Engineer: How does a small protein grip a surface where water-loving carboxylates alternate with greasy side chains? That is the problem at this site on the flagellar assembly factor FliW from Jeotgalibacillus.

The target sequence is: MQTKYHGEIELDKISIITFDEGIPGFPNHKSFVLLPIEQDIAFSVLQSTDEPGIAFIIVNPFDFKPDYEVDIPDHVVAALEIERPDQVEIFTILTVHSPFENTTANLQAPVVVNIIKRKAKQLIINDSSYTPKHSIFKPKHLPVQEGK

The starting minibinder is: SAAEAMGMTPEEYEAYLERLFREIEIEQLIKKYMRMIKRYKRDIEEAKEKGGSVWVYRKGEVKHLNAEELIEEAEELIKEYKEKLKEALKELQ

Analyst: The structures and outcomes here are all predictions, with no measured affinities behind them. In the starting model, the binder's first strand lies along the target, with Trp55 and Tyr57 making backbone hydrogen bonds to target Ile72 and Val70. Its second helix presents polar side chains to target Asp67, Glu69 and Asp71. Each candidate is compared with the baseline, the best design so far.

Engineer: What happens with Y40F and K59G?

Analyst: The pair is predicted to bind worse, so the baseline stays. Binder Tyr40, on the second helix, rests against target Glu69 and hydrogen-bonds to it, while loop residue Lys59 only grazes target Phe62, Pro66 and Tyr68. The candidate cannot be placed reliably on the target. Losing the tyrosine hydroxyl is a plausible cause, but glycine could also loosen the loop.

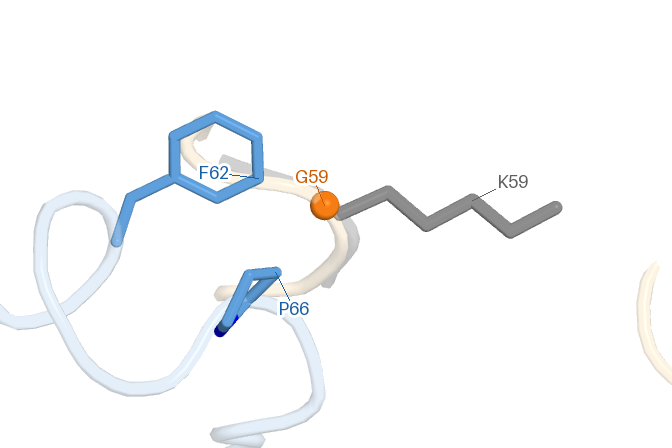
K59G near target Phe62 and Pro66, with the old side chain in gray, the new residue in orange and the target's residues in blue. Each close-up shows one of several predicted models, with close polar atoms joined by dashes; a bond that most other predictions lack is treated as absent in the text.

Engineer: How about R39Y with Y57L?

Analyst: Predicted binding is far weaker, and neither swap is kept. Binder Arg39, on the second helix, forms salt bridges with target Glu69 and Asp71. Binder Tyr57 nestles among target Pro61, Tyr68, Val70 and Ile90 and hydrogen-bonds to Asn60. No dependable complex emerges after the swaps. One removes a complementary charge and the other a polar-tipped ring, so either could be responsible.

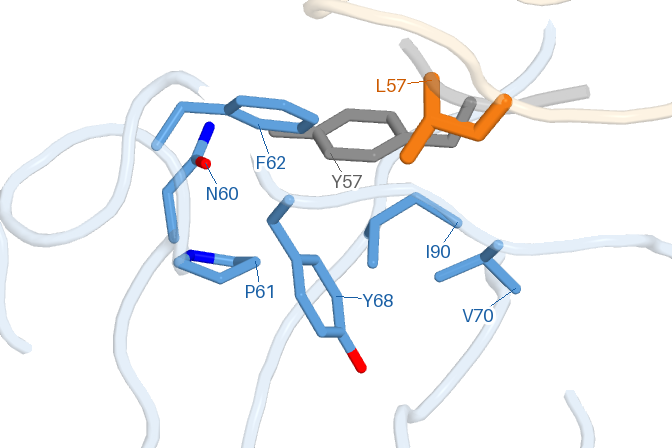
Y57L with target Asn60, Pro61, Phe62, Tyr68, Val70 and Ile90.

Engineer: What does the charge reversal K79E do?

Analyst: It comes out about level in the prediction and is not adopted. Neither lysine nor glutamate at this position on the binder's third helix keeps contact with the target, which probably explains the indifference.

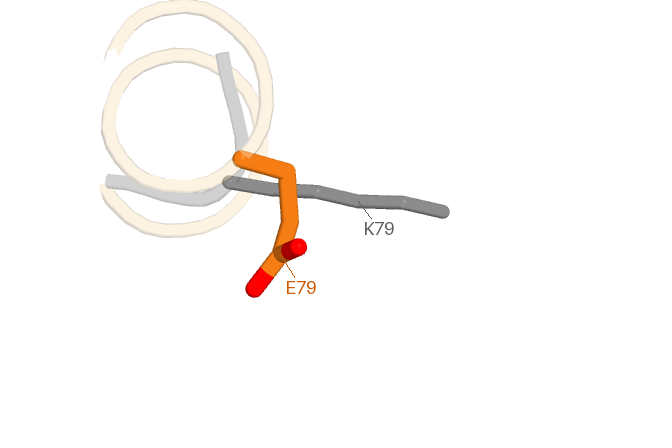
K79E, with no target residue close enough to be drawn.

Engineer: And E25I, R35M, Y57F and Y81H together?

Analyst: That set is computed to be strongly unfavorable and is dropped. In the baseline's second helix, Glu25 pairs with target Lys138 and Arg35 brushes target Ser129, while Tyr81 on the third helix skims target Asp67. Phenylalanine at binder position 57 keeps the ring but lacks the hydroxyl that could bond to target Asn60. The new binding arrangement is uncertain, and the loss cannot be assigned to one swap.

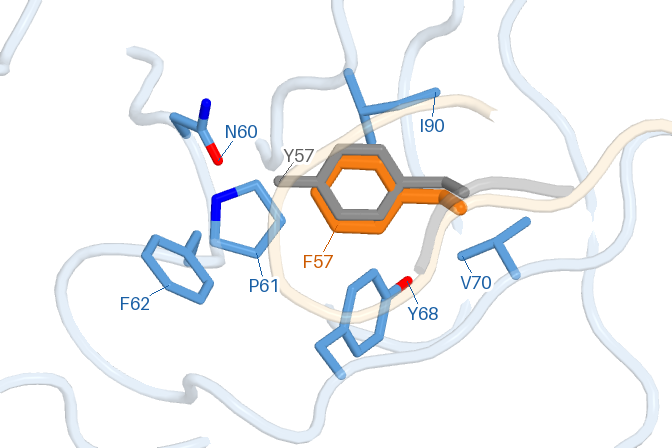
Y57F with target Asn60, Pro61, Phe62, Tyr68, Val70 and Ile90.

Engineer: What about M36R?

Analyst: It is predicted to improve binding and becomes the baseline. Met36, on the binder's second helix, hardly reaches target Glu69. Arginine lies against that glutamate, forms a salt bridge with it and hydrogen-bonds to the backbone of target Asp67. A long, positive hydrogen-bond donor seems to suit this acidic stretch better than a nonpolar chain.

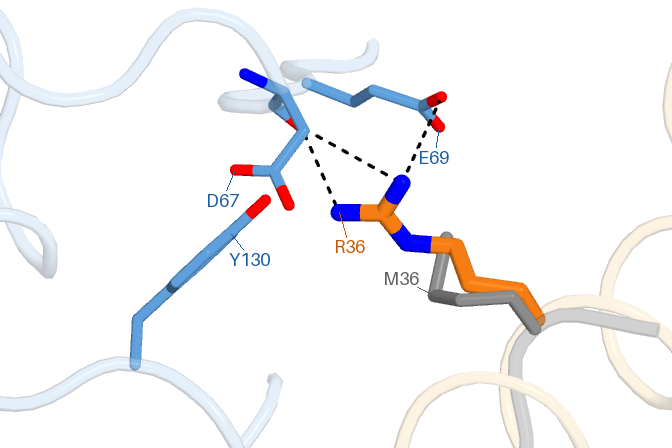
M36R with target Asp67, Glu69 and Tyr130.

Engineer: How does E14R fare?

Analyst: Predicted binding is essentially unchanged, so the swap is left out. Glu14, early in the binder's second helix, has no lasting partner, and arginine just grazes target Val144. Binder Glu18 and Phe21 also gain contact with target Leu142, and binder Arg36 bonds to target Tyr130, but these additions bring no clear benefit.

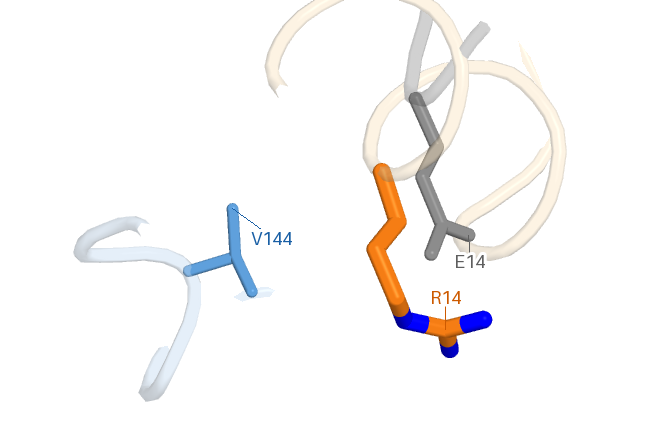
E14R near target Val144.

Engineer: What if the arginine at 36 becomes lysine, R36K?

Analyst: The prediction is about the same, and the baseline keeps Arg36. Lysine retains the hydrogen bond to the backbone of target Asp67 but loses the salt bridge and close contact with Glu69. Meanwhile, binder Arg39 gains a salt bridge with target Asp71. That may compensate, or the positive charge and backbone bond may be what matter most at position 36.

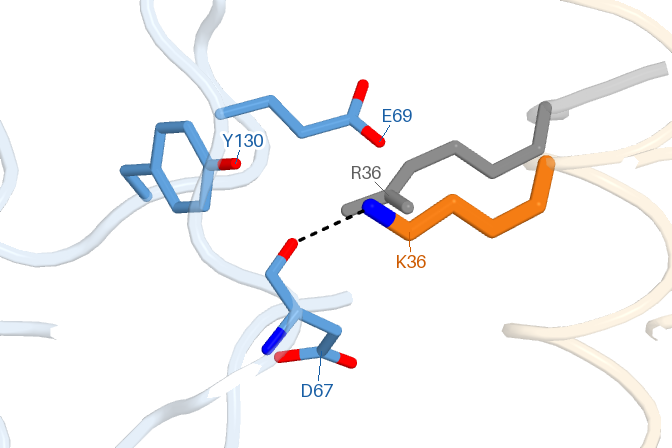
R36K with target Asp67, Glu69 and Tyr130.

Engineer: What comes of V56I and V62L?

Analyst: The candidate comes out behind in the prediction and is set aside. On the binder's first strand, Val56 sits against target Asp71, whereas isoleucine only brushes Val70 and Asp71. On its second strand, Val62 meets target Pro85 and Val88, and leucine reaches Ile72 as well. Extra bulk might disturb how the strands seat, though the contacts do not settle which swap is costly.

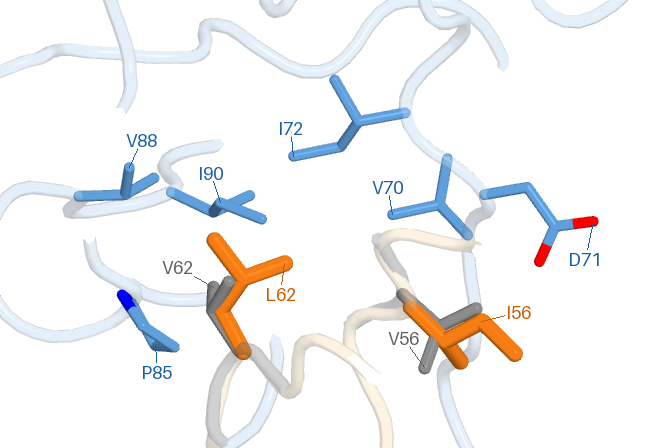
V62L and V56I with target Val70, Asp71, Ile72, Pro85, Val88 and Ile90.

Engineer: And F21M with Y40L?

Analyst: These are predicted to impair binding severely, so the baseline holds. Binder Phe21, on the second helix, leans on target Pro143, and binder Tyr40 has its hold on target Glu69. With both rings gone, the model finds no convincing placement. Leucine, like phenylalanine earlier, cannot hydrogen-bond to Glu69 through its side chain, although F21M may contribute too.

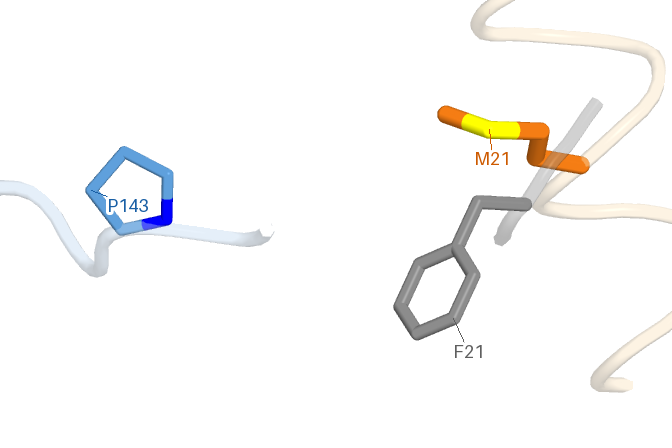
F21M near target Pro143.

Engineer: What about A2P, F21Y, R39K and V56I?

Analyst: This combination is predicted to bind better, and all of it enters the baseline. Binder Tyr21 keeps the ring against target Pro143, adds contact with Leu142 and hydrogen-bonds to the Pro143 backbone. Binder Arg39 pairs with target Asp127 in the outgoing baseline, whereas Lys39 pairs with Asp71. Binder Ile56 rests on Asp71 as valine does, and position 2, in the first helix, stays clear of the target. The gain comes despite binder Asp43 now lying near the like-charged Asp71.

No swap can claim the credit alone. Still, V56I is tolerated here, which makes V62L the likelier culprit in the earlier pair.

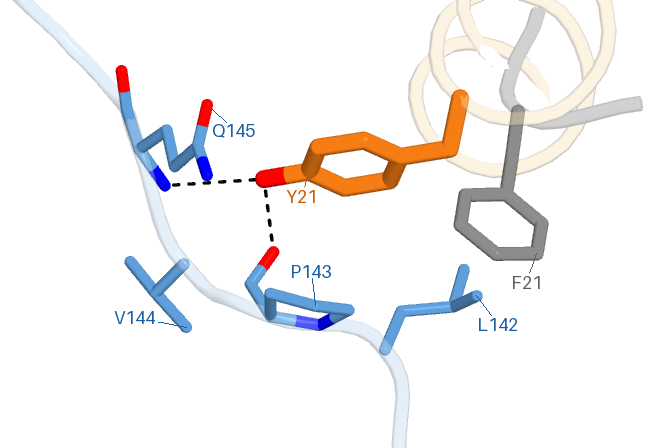
F21Y with target Leu142, Pro143, Val144 and Gln145.

Engineer: How do K32R, I56L, G60S and K63R compare?

Analyst: Together they are computed to be unfavorable, and none is retained. On the binder's second helix, Arg32 repeats lysine's salt bridge with target Asp67 and its proximity to positive Lys65. Binder Leu56 trades a firm contact with target Asp71 for glancing ones along Val70, Asp71 and Ile72. In the binder's loop, Ser60 presses on target Phe62, which glycine only skims, and on the second strand Arg63 loses lysine's faint contact with target Pro85. A looser fit at 56 or the loss of glycine's backbone freedom could explain the result.

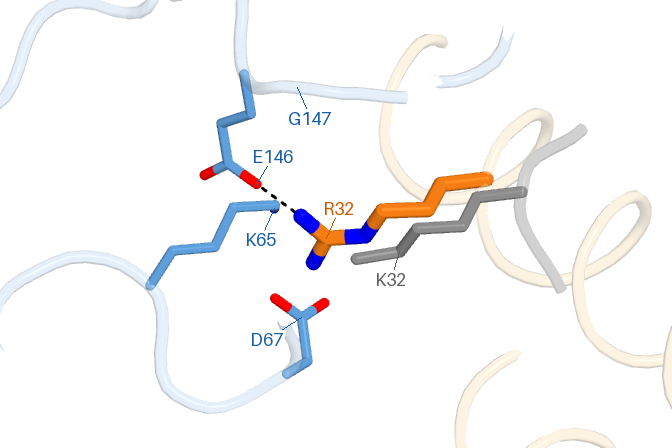
K32R with target Lys65, Asp67, Glu146 and Gly147.

Engineer: What does Y57K do by itself?

Analyst: It falls far behind in the prediction and is discarded. Binder Tyr57 lies among target Pro61, Tyr68 and Ile90, with hydrogen bonds to Asn60 and the Val70 backbone. With lysine, no trustworthy complex is modelled. This swap isolates the position, and suggests that a flexible, charged chain cannot replace the ring in that largely nonpolar setting. The earlier leucine and phenylalanine candidates fit a need for both ring and hydroxyl, though they carry other swaps.

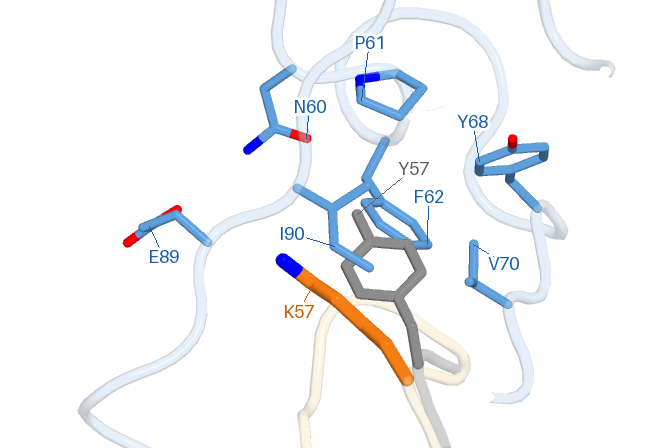
Y57K with target Asn60, Pro61, Phe62, Tyr68, Val70, Glu89 and Ile90.

Engineer: What happens with M34E and E61Q?

Analyst: Predicted binding is stronger, and both swaps join the baseline. Binder position 34 is on the second helix and 61 on the second strand. Neither holds a contact with the target before or after, so the contacts do not explain the gain.

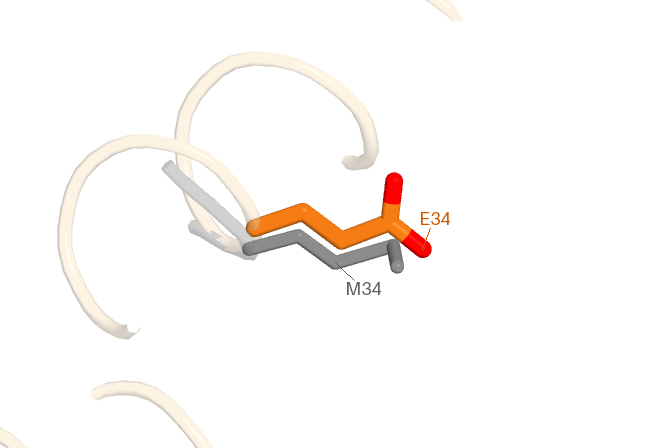
M34E, with no target residue close enough to be drawn.

Engineer: And K32H?

Analyst: It makes no real difference to predicted binding, so binder Lys32 stays. Histidine replaces the salt bridge to target Asp67 with a hydrogen bond and avoids the like-charge encounter with target Lys65. The lost attraction and the relieved repulsion may roughly cancel.

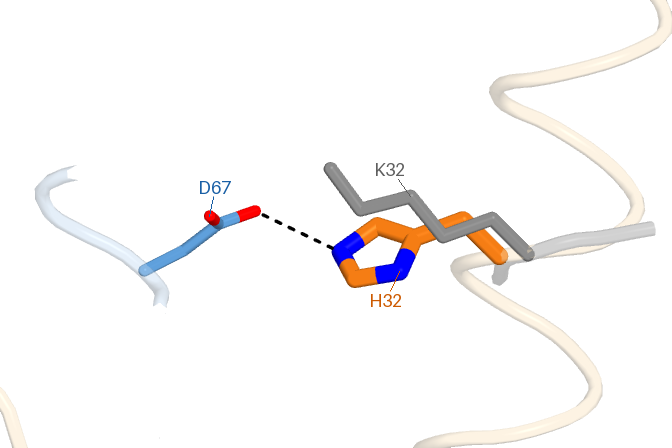
K32H with target Asp67.

Engineer: What about Y40L with G60K?

Analyst: The candidate is predicted to bind much worse and is not kept. Binder Leu40 loses tyrosine's hydrogen bond and contact with target Glu69, and binder Arg36 no longer lies against that glutamate either. Binder Lys60 meets target Phe62 more fully than glycine does, Arg36 gains a salt bridge with target Asp67, and binder Val62 reaches target Ile72, but these evidently fail to compensate. A weakened hold on Glu69 would fit every candidate lacking Tyr40, although replacing Gly60 may also hurt.

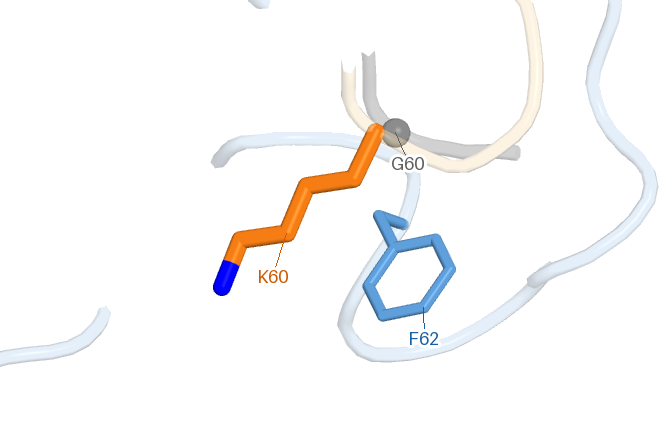
G60K beside target Phe62.

Engineer: Which design is best overall?

Analyst: The one carrying A2P, F21Y, M34E, M36R, R39K, V56I and E61Q. It comes out far ahead of the start in the prediction, with a confidently modelled interface.

Its sequence is: SPAEAMGMTPEEYEAYLERLYREIEIEQLIKKYERRIKKYKRDIEEAKEKGGSVWIYRKGQVKHLNAEELIEEAEELIKEYKEKLKEALKELQ

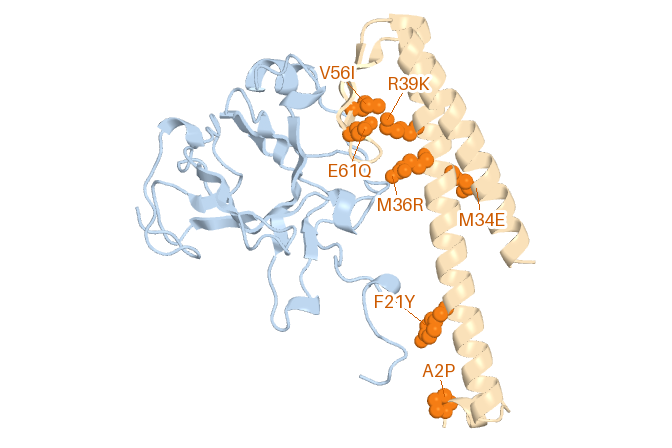
The whole final complex, with the target in pale blue, the binder in pale orange and side chains that differ from the start as orange spheres.

Engineer: So what does this target want from a binder?

Analyst: The predictions favor a strand that pairs with the backbone of target Val70 and Ile72 and carries large aromatic side chains. Binder Tyr57 has the clearest support, with its ring among target Pro61, Tyr68 and Ile90. Binder Trp55 covers target Val77 and the stretch from Ile82 to Pro85, though no swap tests it. Compact, branched side chains fit nearby: valine or isoleucine at binder position 56, and valine at 62.

They also favor positive charges and hydrogen-bond donors facing target Asp67, Glu69 and Asp71. On the binder, that means lysine or histidine at 32, arginine or lysine at 36 and 39, Tyr40, and the untested Arg58. Binder Tyr21 is less certain, since its contacts do not persist in the final model.

The main thing to avoid is replacing binder Tyr57. More tentatively, because those swaps never appear alone, the predictions argue against removing Tyr40, putting leucine at 56 or 62, or giving up Gly60.